How can a small protein grip a surface where oily and charged side chains lie side by side? This site on mitochondrial dimethyladenosine transferase 1 from Onchocercidae mixes both kinds across helices, loops and a short strand. Covering a nonpolar group is generally favorable, whereas stripping water from a charge is costly unless a partner replaces it.

Target sequence: YVTFQVVEKVCRRIFNYRQKYVIKGVRSLYPKELAKDLADDLLERCRIDPTTTAICLGVEQFADVCYIYEEHCRKYPGVFLYEHSNQDRTLEELASLPNAIPPPNPFDKEFPSEGVKFSDAAALFHE

The starting design is a minibinder of 74 residues: MSLRELLGPRRLAQYITRIMLYKSGKDYNEITERDIDEIVREARRELRRLGVEASESYARRVLKRIIEYLRANQ

All structures and binding effects here come from computation, with no measurement behind them. Each variant is made from the best design so far, called the baseline, and substitutions always refer to the binder.

## Variant 1: Y15F, I19V

In the binder's first helix, Tyr15 touches target Thr3, Val7, Cys66 and Tyr67 and hydrogen-bonds to Glu70. Binder Ile19 meets target Phe62. How does predicted affinity change with Y15F and I19V?

Result: Predicted affinity rises, and this becomes the baseline. Binder Phe15 lies against target Val7, Phe62 and Ala63, while Val19 keeps its predecessor's partner. Binder Leu3 shifts onto target Val59, Glu60 and Ala63. Losing the hydroxyl may let the ring settle into a nonpolar patch, though neither substitution is tested alone.

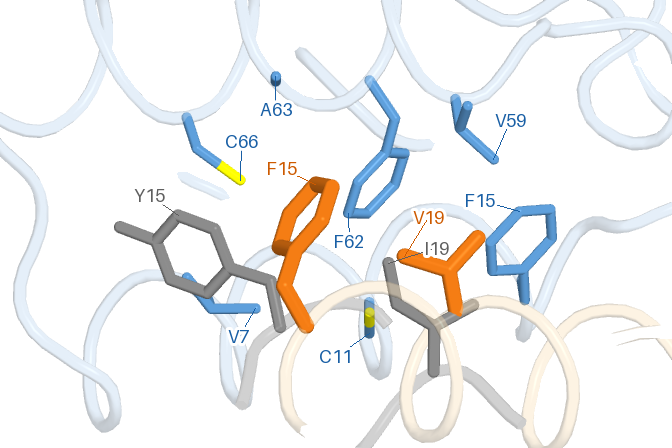
Y15F and I19V near target Val7, Phe62 and Ala63, with old side chains gray, new ones orange and target residues blue. The close-ups each come from a single predicted structure, whose polar contacts are dashed; the discussion ignores those that don't recur across predictions.

## Variant 2: R10P, R11P

Early in the first helix, binder Arg10 touches target Ser113, and binder Arg11 touches target Tyr1 and Phe107. If we introduce R10P and R11P, what happens to binding?

Result: Predicted binding decreases. Pro10 reaches target Ser113 and Val116, while Pro11 retains only Phe107. Proline lacks an amide hydrogen and restricts the backbone, so two in succession may distort the helix's start, or Arg11 may be missed.

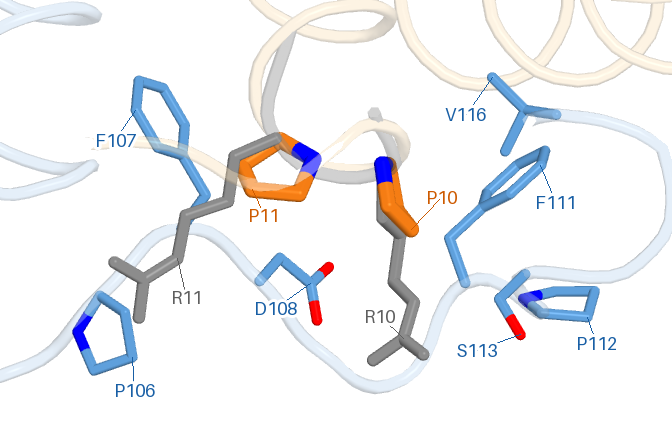
R10P and R11P beside target Phe107, Ser113 and Val116.

## Variant 3: R4I, E46F, E53Q

Binder Arg4, in the opening loop, contacts target Phe118, and Glu46, in the second helix, grazes target Val59. On the binder's strand, Glu53 pairs backbones with target Lys117 and touches Ser119. Do R4I, E46F and E53Q strengthen binding?

Result: No, predicted binding weakens greatly. No reliable bound arrangement emerges, so contacts cannot explain the loss or assign it to one substitution.

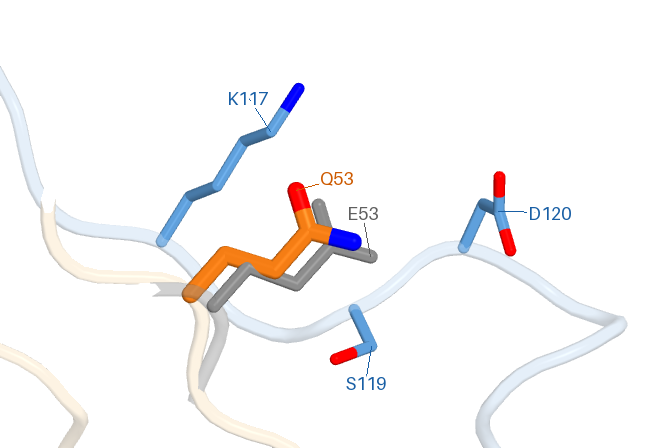
E53Q with target Lys117, Ser119 and Asp120.

## Variant 4: S24D, V52I

Ser24, in the binder's first helix, brushes target Arg18, while Val52, on its strand, rests against target Phe118. What do S24D and V52I do to predicted affinity?

Result: Predicted affinity falls sharply. Asp24 finds no lasting partner despite the target's arginine, and Ile52 still meets target Phe118. These modest contact changes leave so large a drop unexplained.

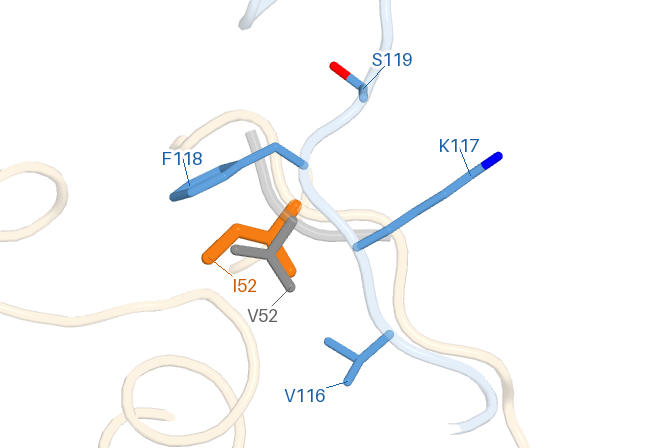
V52I beside target Val116, Lys117, Phe118 and Ser119.

## Variant 5: R10N, F15K

Binder Arg10 touches target Ser113, and binder Phe15 sits among target Val7, Phe62 and Ala63. Suppose R10N and F15K go in together: how does binding respond?

Result: Predicted binding decreases steeply, and the binder cannot be placed with confidence. A likely cause is the cost of putting charged lysine in a nonpolar patch, although R10N may contribute.

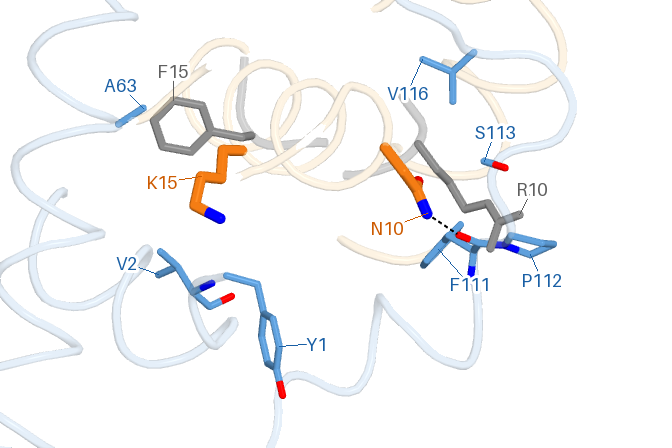
F15K and R10N with target residues including Ala63, Phe111 and Ser113.

## Variant 6: R10P, L12I, Y28V

In the binder's first helix, Arg10 and Leu12 meet target Ser113 and Phe118, respectively. Binder Tyr28, in a loop, has no consistent target contact. Do R10P, L12I and Y28V give stronger binding?

Result: No, predicted binding roughly matches the baseline, which is kept. Pro10 adds target Val116, Ile12 retains target Phe118, and Val28 stays unengaged. Binder Leu3 loses target Val59 and Glu60, so gains and losses may cancel.

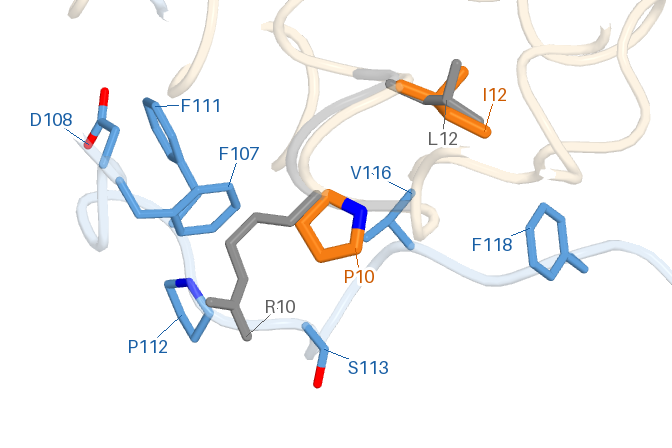
R10P and L12I near target Ser113, Val116 and Phe118.

## Variant 7: R10P, I16V, S57K

Binder Arg10 contacts target Ser113, and Ile16, in the same helix, leans on target Val59. Ser57, in the binder's third helix, has no regular partner. Where does predicted affinity go with R10P, I16V and S57K?

Result: Predicted affinity rises, and all three substitutions enter the baseline. Pro10 touches target Ser113 and Val116. Val16 only grazes target Val59, which binder Val19 now contacts, and Lys57 remains free. Proline may suit the helix's first turn, but earlier variants containing R10P do not improve, so its companions probably matter.

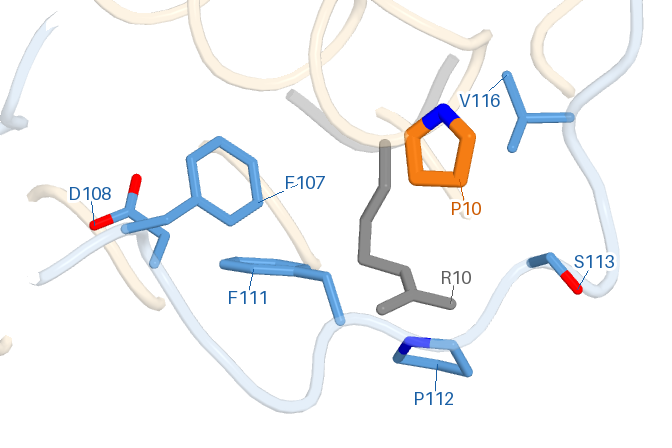
R10P with target Pro112, Ser113 and Val116.

## Variant 8: V19A, E53D, Y58F

Binder Val19 touches target Val59 and Phe62, and binder Glu53 pairs with target Lys117. Tyr58, in the third helix, hydrogen-bonds to the backbone of target Pro112 and lies along Glu114, Gly115 and Val116. What happens to binding with V19A, E53D and Y58F?

Result: Predicted binding decreases greatly, leaving no trustworthy model of the complex. Alanine offers less nonpolar surface, aspartate tends to disfavor strands, and phenylalanine lacks the bonding hydroxyl. Any of these could contribute.

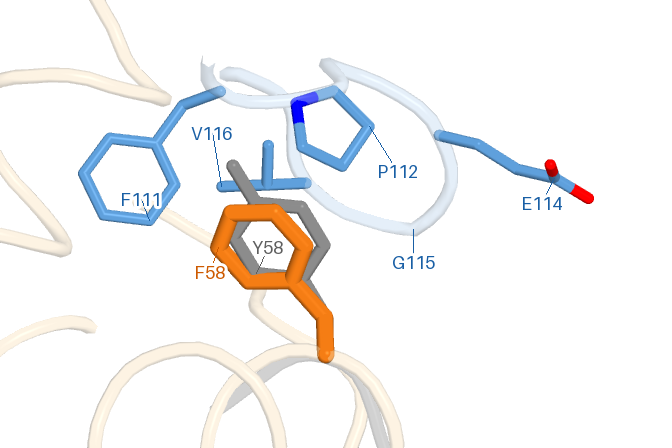
Y58F near target Pro112, Glu114, Gly115 and Val116.

## Variant 9: S55T

Just past the binder's strand, Ser55 shares a backbone hydrogen bond with target Gly115. Does S55T bring stronger binding?

Result: No, predicted binding is about equal, and the baseline stands. Thr55 keeps the bond and adds packing against that glycine. A bond between backbones is probably indifferent to this extra methyl group.

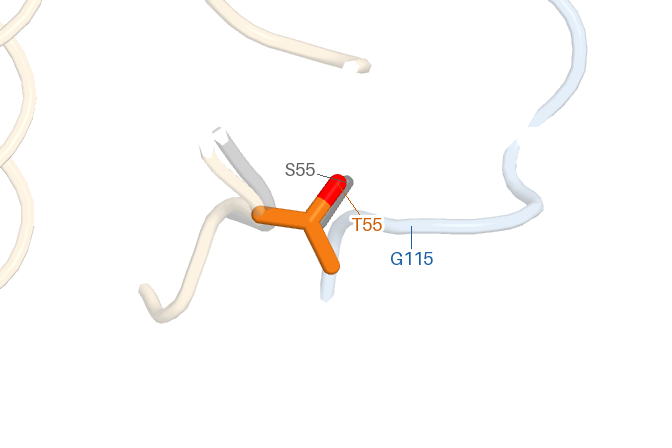
S55T beside target Gly115.

## Variant 10: R11V, A54V

Binder Arg11 rests on target Phe107, and Ala54, on the binder's strand, touches target Val116. How do R11V and A54V affect predicted affinity?

Result: Predicted affinity falls a long way. Val11 retains target Phe107, but Val54 has no stable contact, and binder Pro9 loses target Lys117. Branched valine may not fit where alanine does, though removing Arg11 could also matter.

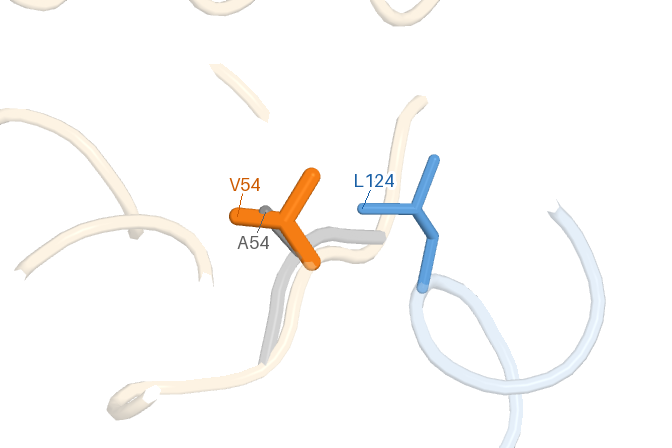
A54V with target Leu124, the old binder superimposed on the new pose.

## Variant 11: L3K, K23R, S24E

Leu3, in the binder's opening loop, covers target Val59, Glu60 and Ala63. In the first helix, Lys23 touches target Phe15 and Ile55 and hydrogen-bonds to the backbones of Ile55 and Leu57. Binder Ser24 skims target Arg18. If we make L3K, K23R and S24E, what becomes of binding?

Result: Predicted binding decreases. Lys3 disengages, Arg23 keeps its packing but loses those two bonds, and Glu24 still only skims the arginine. Lost nonpolar contact or lost hydrogen bonding could be responsible.

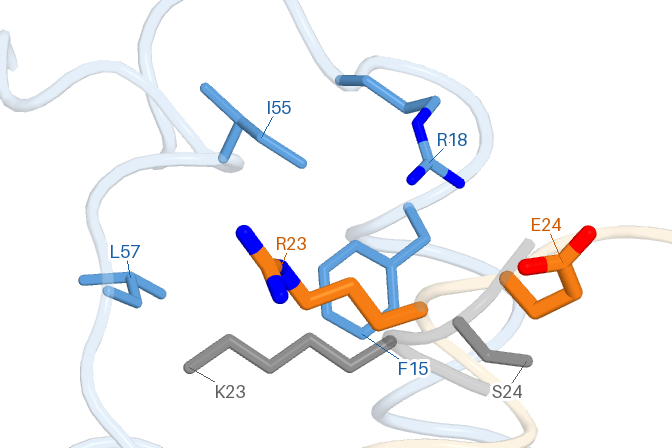
K23R and S24E near target Phe15, Arg18, Ile55 and Leu57.

## Variant 12: R18L

The binder's own Arg18, in its first helix, makes only glancing contact with target Phe4, Val7 and Glu8. Does R18L give stronger binding than the baseline?

Result: Yes, stronger binding is predicted, and R18L is carried forward. Leu18 settles against all three residues, and binder Arg11 gains a salt bridge to target Asp108. Despite the nearby glutamate, this spot seems to prefer a compact nonpolar side chain that covers the phenylalanine and valine.

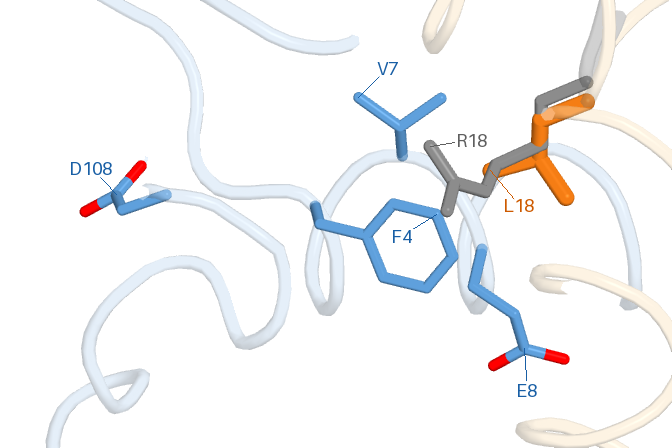
R18L with target Phe4, Val7, Glu8 and Asp108.

## Variant 13: L6F, Y22W

Binder Leu6, in the opening loop, brushes target Tyr1. Tyr22, in the first helix, touches target Glu8, Cys11, Arg12 and Phe15, hydrogen-bonding to the glutamate. What change in predicted affinity follows L6F and Y22W?

Result: Predicted affinity falls. Phe6 has no lasting contact, and Trp22 loses target Glu8 while keeping the others. The tyrosine hydroxyl may be worth more than a larger ring, although L6F clouds the comparison.

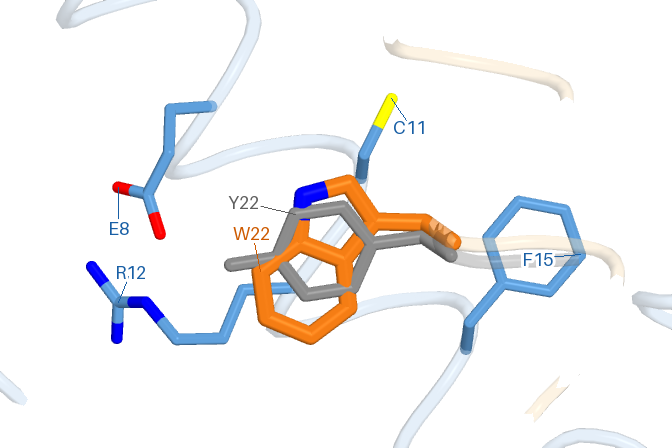
Y22W among target Glu8, Cys11, Arg12 and Phe15.

## Variant 14: F15W, Y58F

Binder Phe15 contacts target Val7, Val59, Phe62 and Ala63, while binder Tyr58 bonds to the backbone of target Pro112. Suppose we introduce F15W and Y58F: what happens to binding?

Result: Predicted binding decreases. Trp15 trades target Val59 and Phe62 for Val2 and Cys66. Phe58 touches more of the target loop but loses its hydrogen bond, and binder Glu46 comes near the like charge of target Glu60. An oversized ring, the missing bond or repulsion could each play a part.

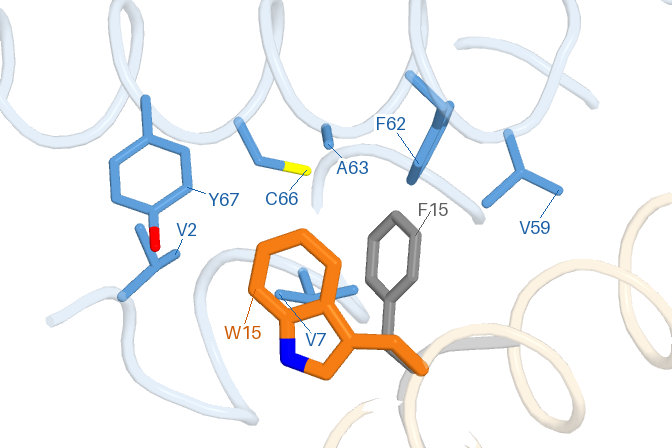
F15W near target Val2, Val7, Val59, Phe62 and Cys66.

## Variant 15: L3N, R11E, Y58L

Binder Leu3 covers target Val59, Glu60 and Ala63. Binder Arg11 touches target Tyr1 and pairs with Asp108, and binder Tyr58 bonds to target Pro112. Do L3N, R11E and Y58L tighten binding?

Result: No, predicted binding weakens, and the binder shifts position. Asn3 and Leu58 lose steady contact, while Glu11 meets target Lys117. Reversing the charge removes a salt bridge, plausibly one of several costs.

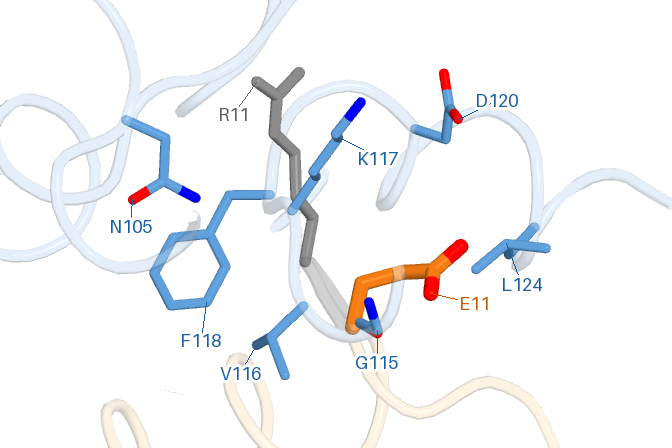
R11E with target residues including Asn105, Lys117 and Phe118.

## Variant 16: R65L

In the binder's third helix, Arg65 forms a salt bridge with target Glu110 and leans on Phe111. How does R65L alter predicted affinity?

Result: Predicted affinity holds steady, and the baseline is unchanged. Leu65 scarcely reaches either residue, while binder Arg61 picks up target Pro112. The bridge may add little, perhaps because water competes for both charges.

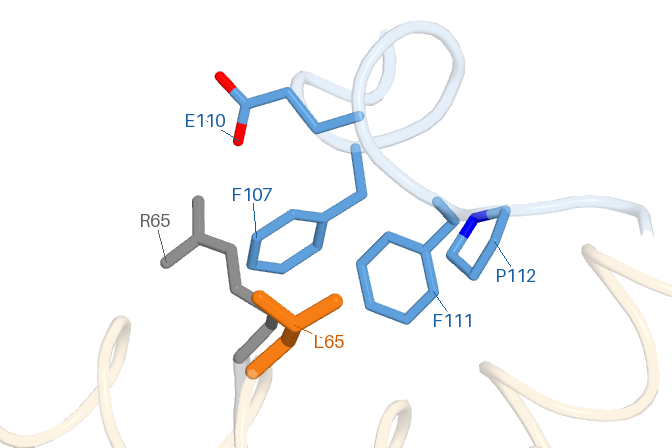
R65L beside target Glu110, Phe111 and Pro112.

## Variant 17: I66Y

Binder Ile66, also in the third helix, sits against target Phe4 and Phe107. If I66Y is introduced, how does binding fare?

Result: Predicted binding decreases. Tyr66 keeps both partners, so the contacts give no clear explanation. Its bulk or polar hydroxyl may suit this oily spot less well.

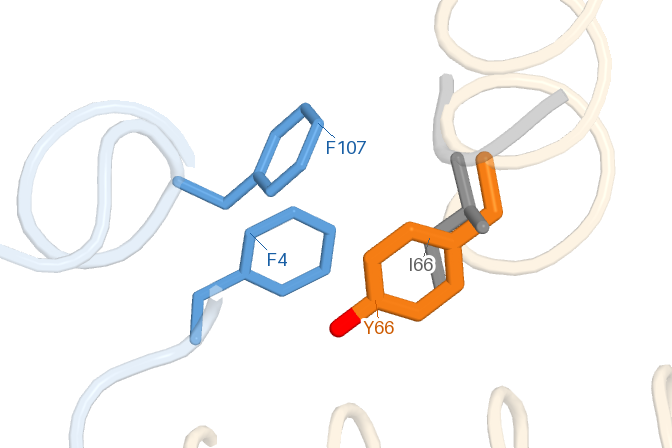
I66Y with target Phe4 and Phe107.

## Variant 18: L12D

Leu12, in the binder's first helix, lies against target Phe118. Does L12D produce stronger binding?

Result: No, predicted binding about matches the baseline, which is retained. Asp12 only grazes the ring. The leucine contact appears dispensable, possibly because binder Arg4, Pro9 and Val52 also cover that phenylalanine.

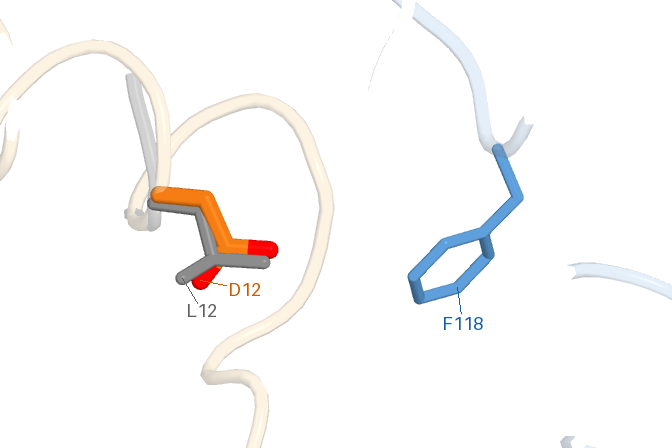
L12D beside target Phe118.

## What this target wants

The best design carries R10P, Y15F, I16V, R18L, I19V and S57K. It is predicted to bind far better than the start, with a confidently modelled interface.

Its sequence: MSLRELLGPPRLAQFVTLVMLYKSGKDYNEITERDIDEIVREARRELRRLGVEASEKYARRVLKRIIEYLRANQ

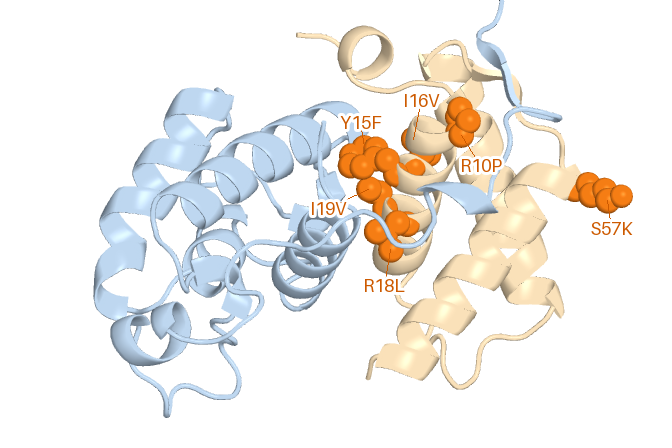
The whole final complex, with the target pale blue, the binder pale orange and side chains that differ from the start as orange spheres.

The predictions favor a nonpolar face on the binder's first helix: Phe15, Leu18 and Val19 against target Phe4, Val7, Val59, Phe62 and Ala63. Leu18 has the clearest support, since its gain comes from a single substitution. Nearby, binder position 66 prefers isoleucine to tyrosine, and proline is accommodated at position 10.

Around this core, the favored design keeps specific polar links: binder Arg11 to target Asp108, Tyr22 to target Glu8, and Lys23 and Tyr58 to the target's backbone. It also retains nonpolar Leu3 and pairs binder residues 51 to 55 with the target backbone from Gly115 to Ser119, with small alanine at binder position 54. The evidence for these features comes mostly from combined substitutions and is less certain.

With the same caution, the predictions argue against charge or extra bulk at binder position 15, replacing Arg11, removing the hydroxyls of Tyr22 and Tyr58, and altering strand residues 52 to 54. Binder positions 12, 55 and 65 tolerate the substitutions tried, so a visible contact, even a salt bridge, need not add to predicted affinity.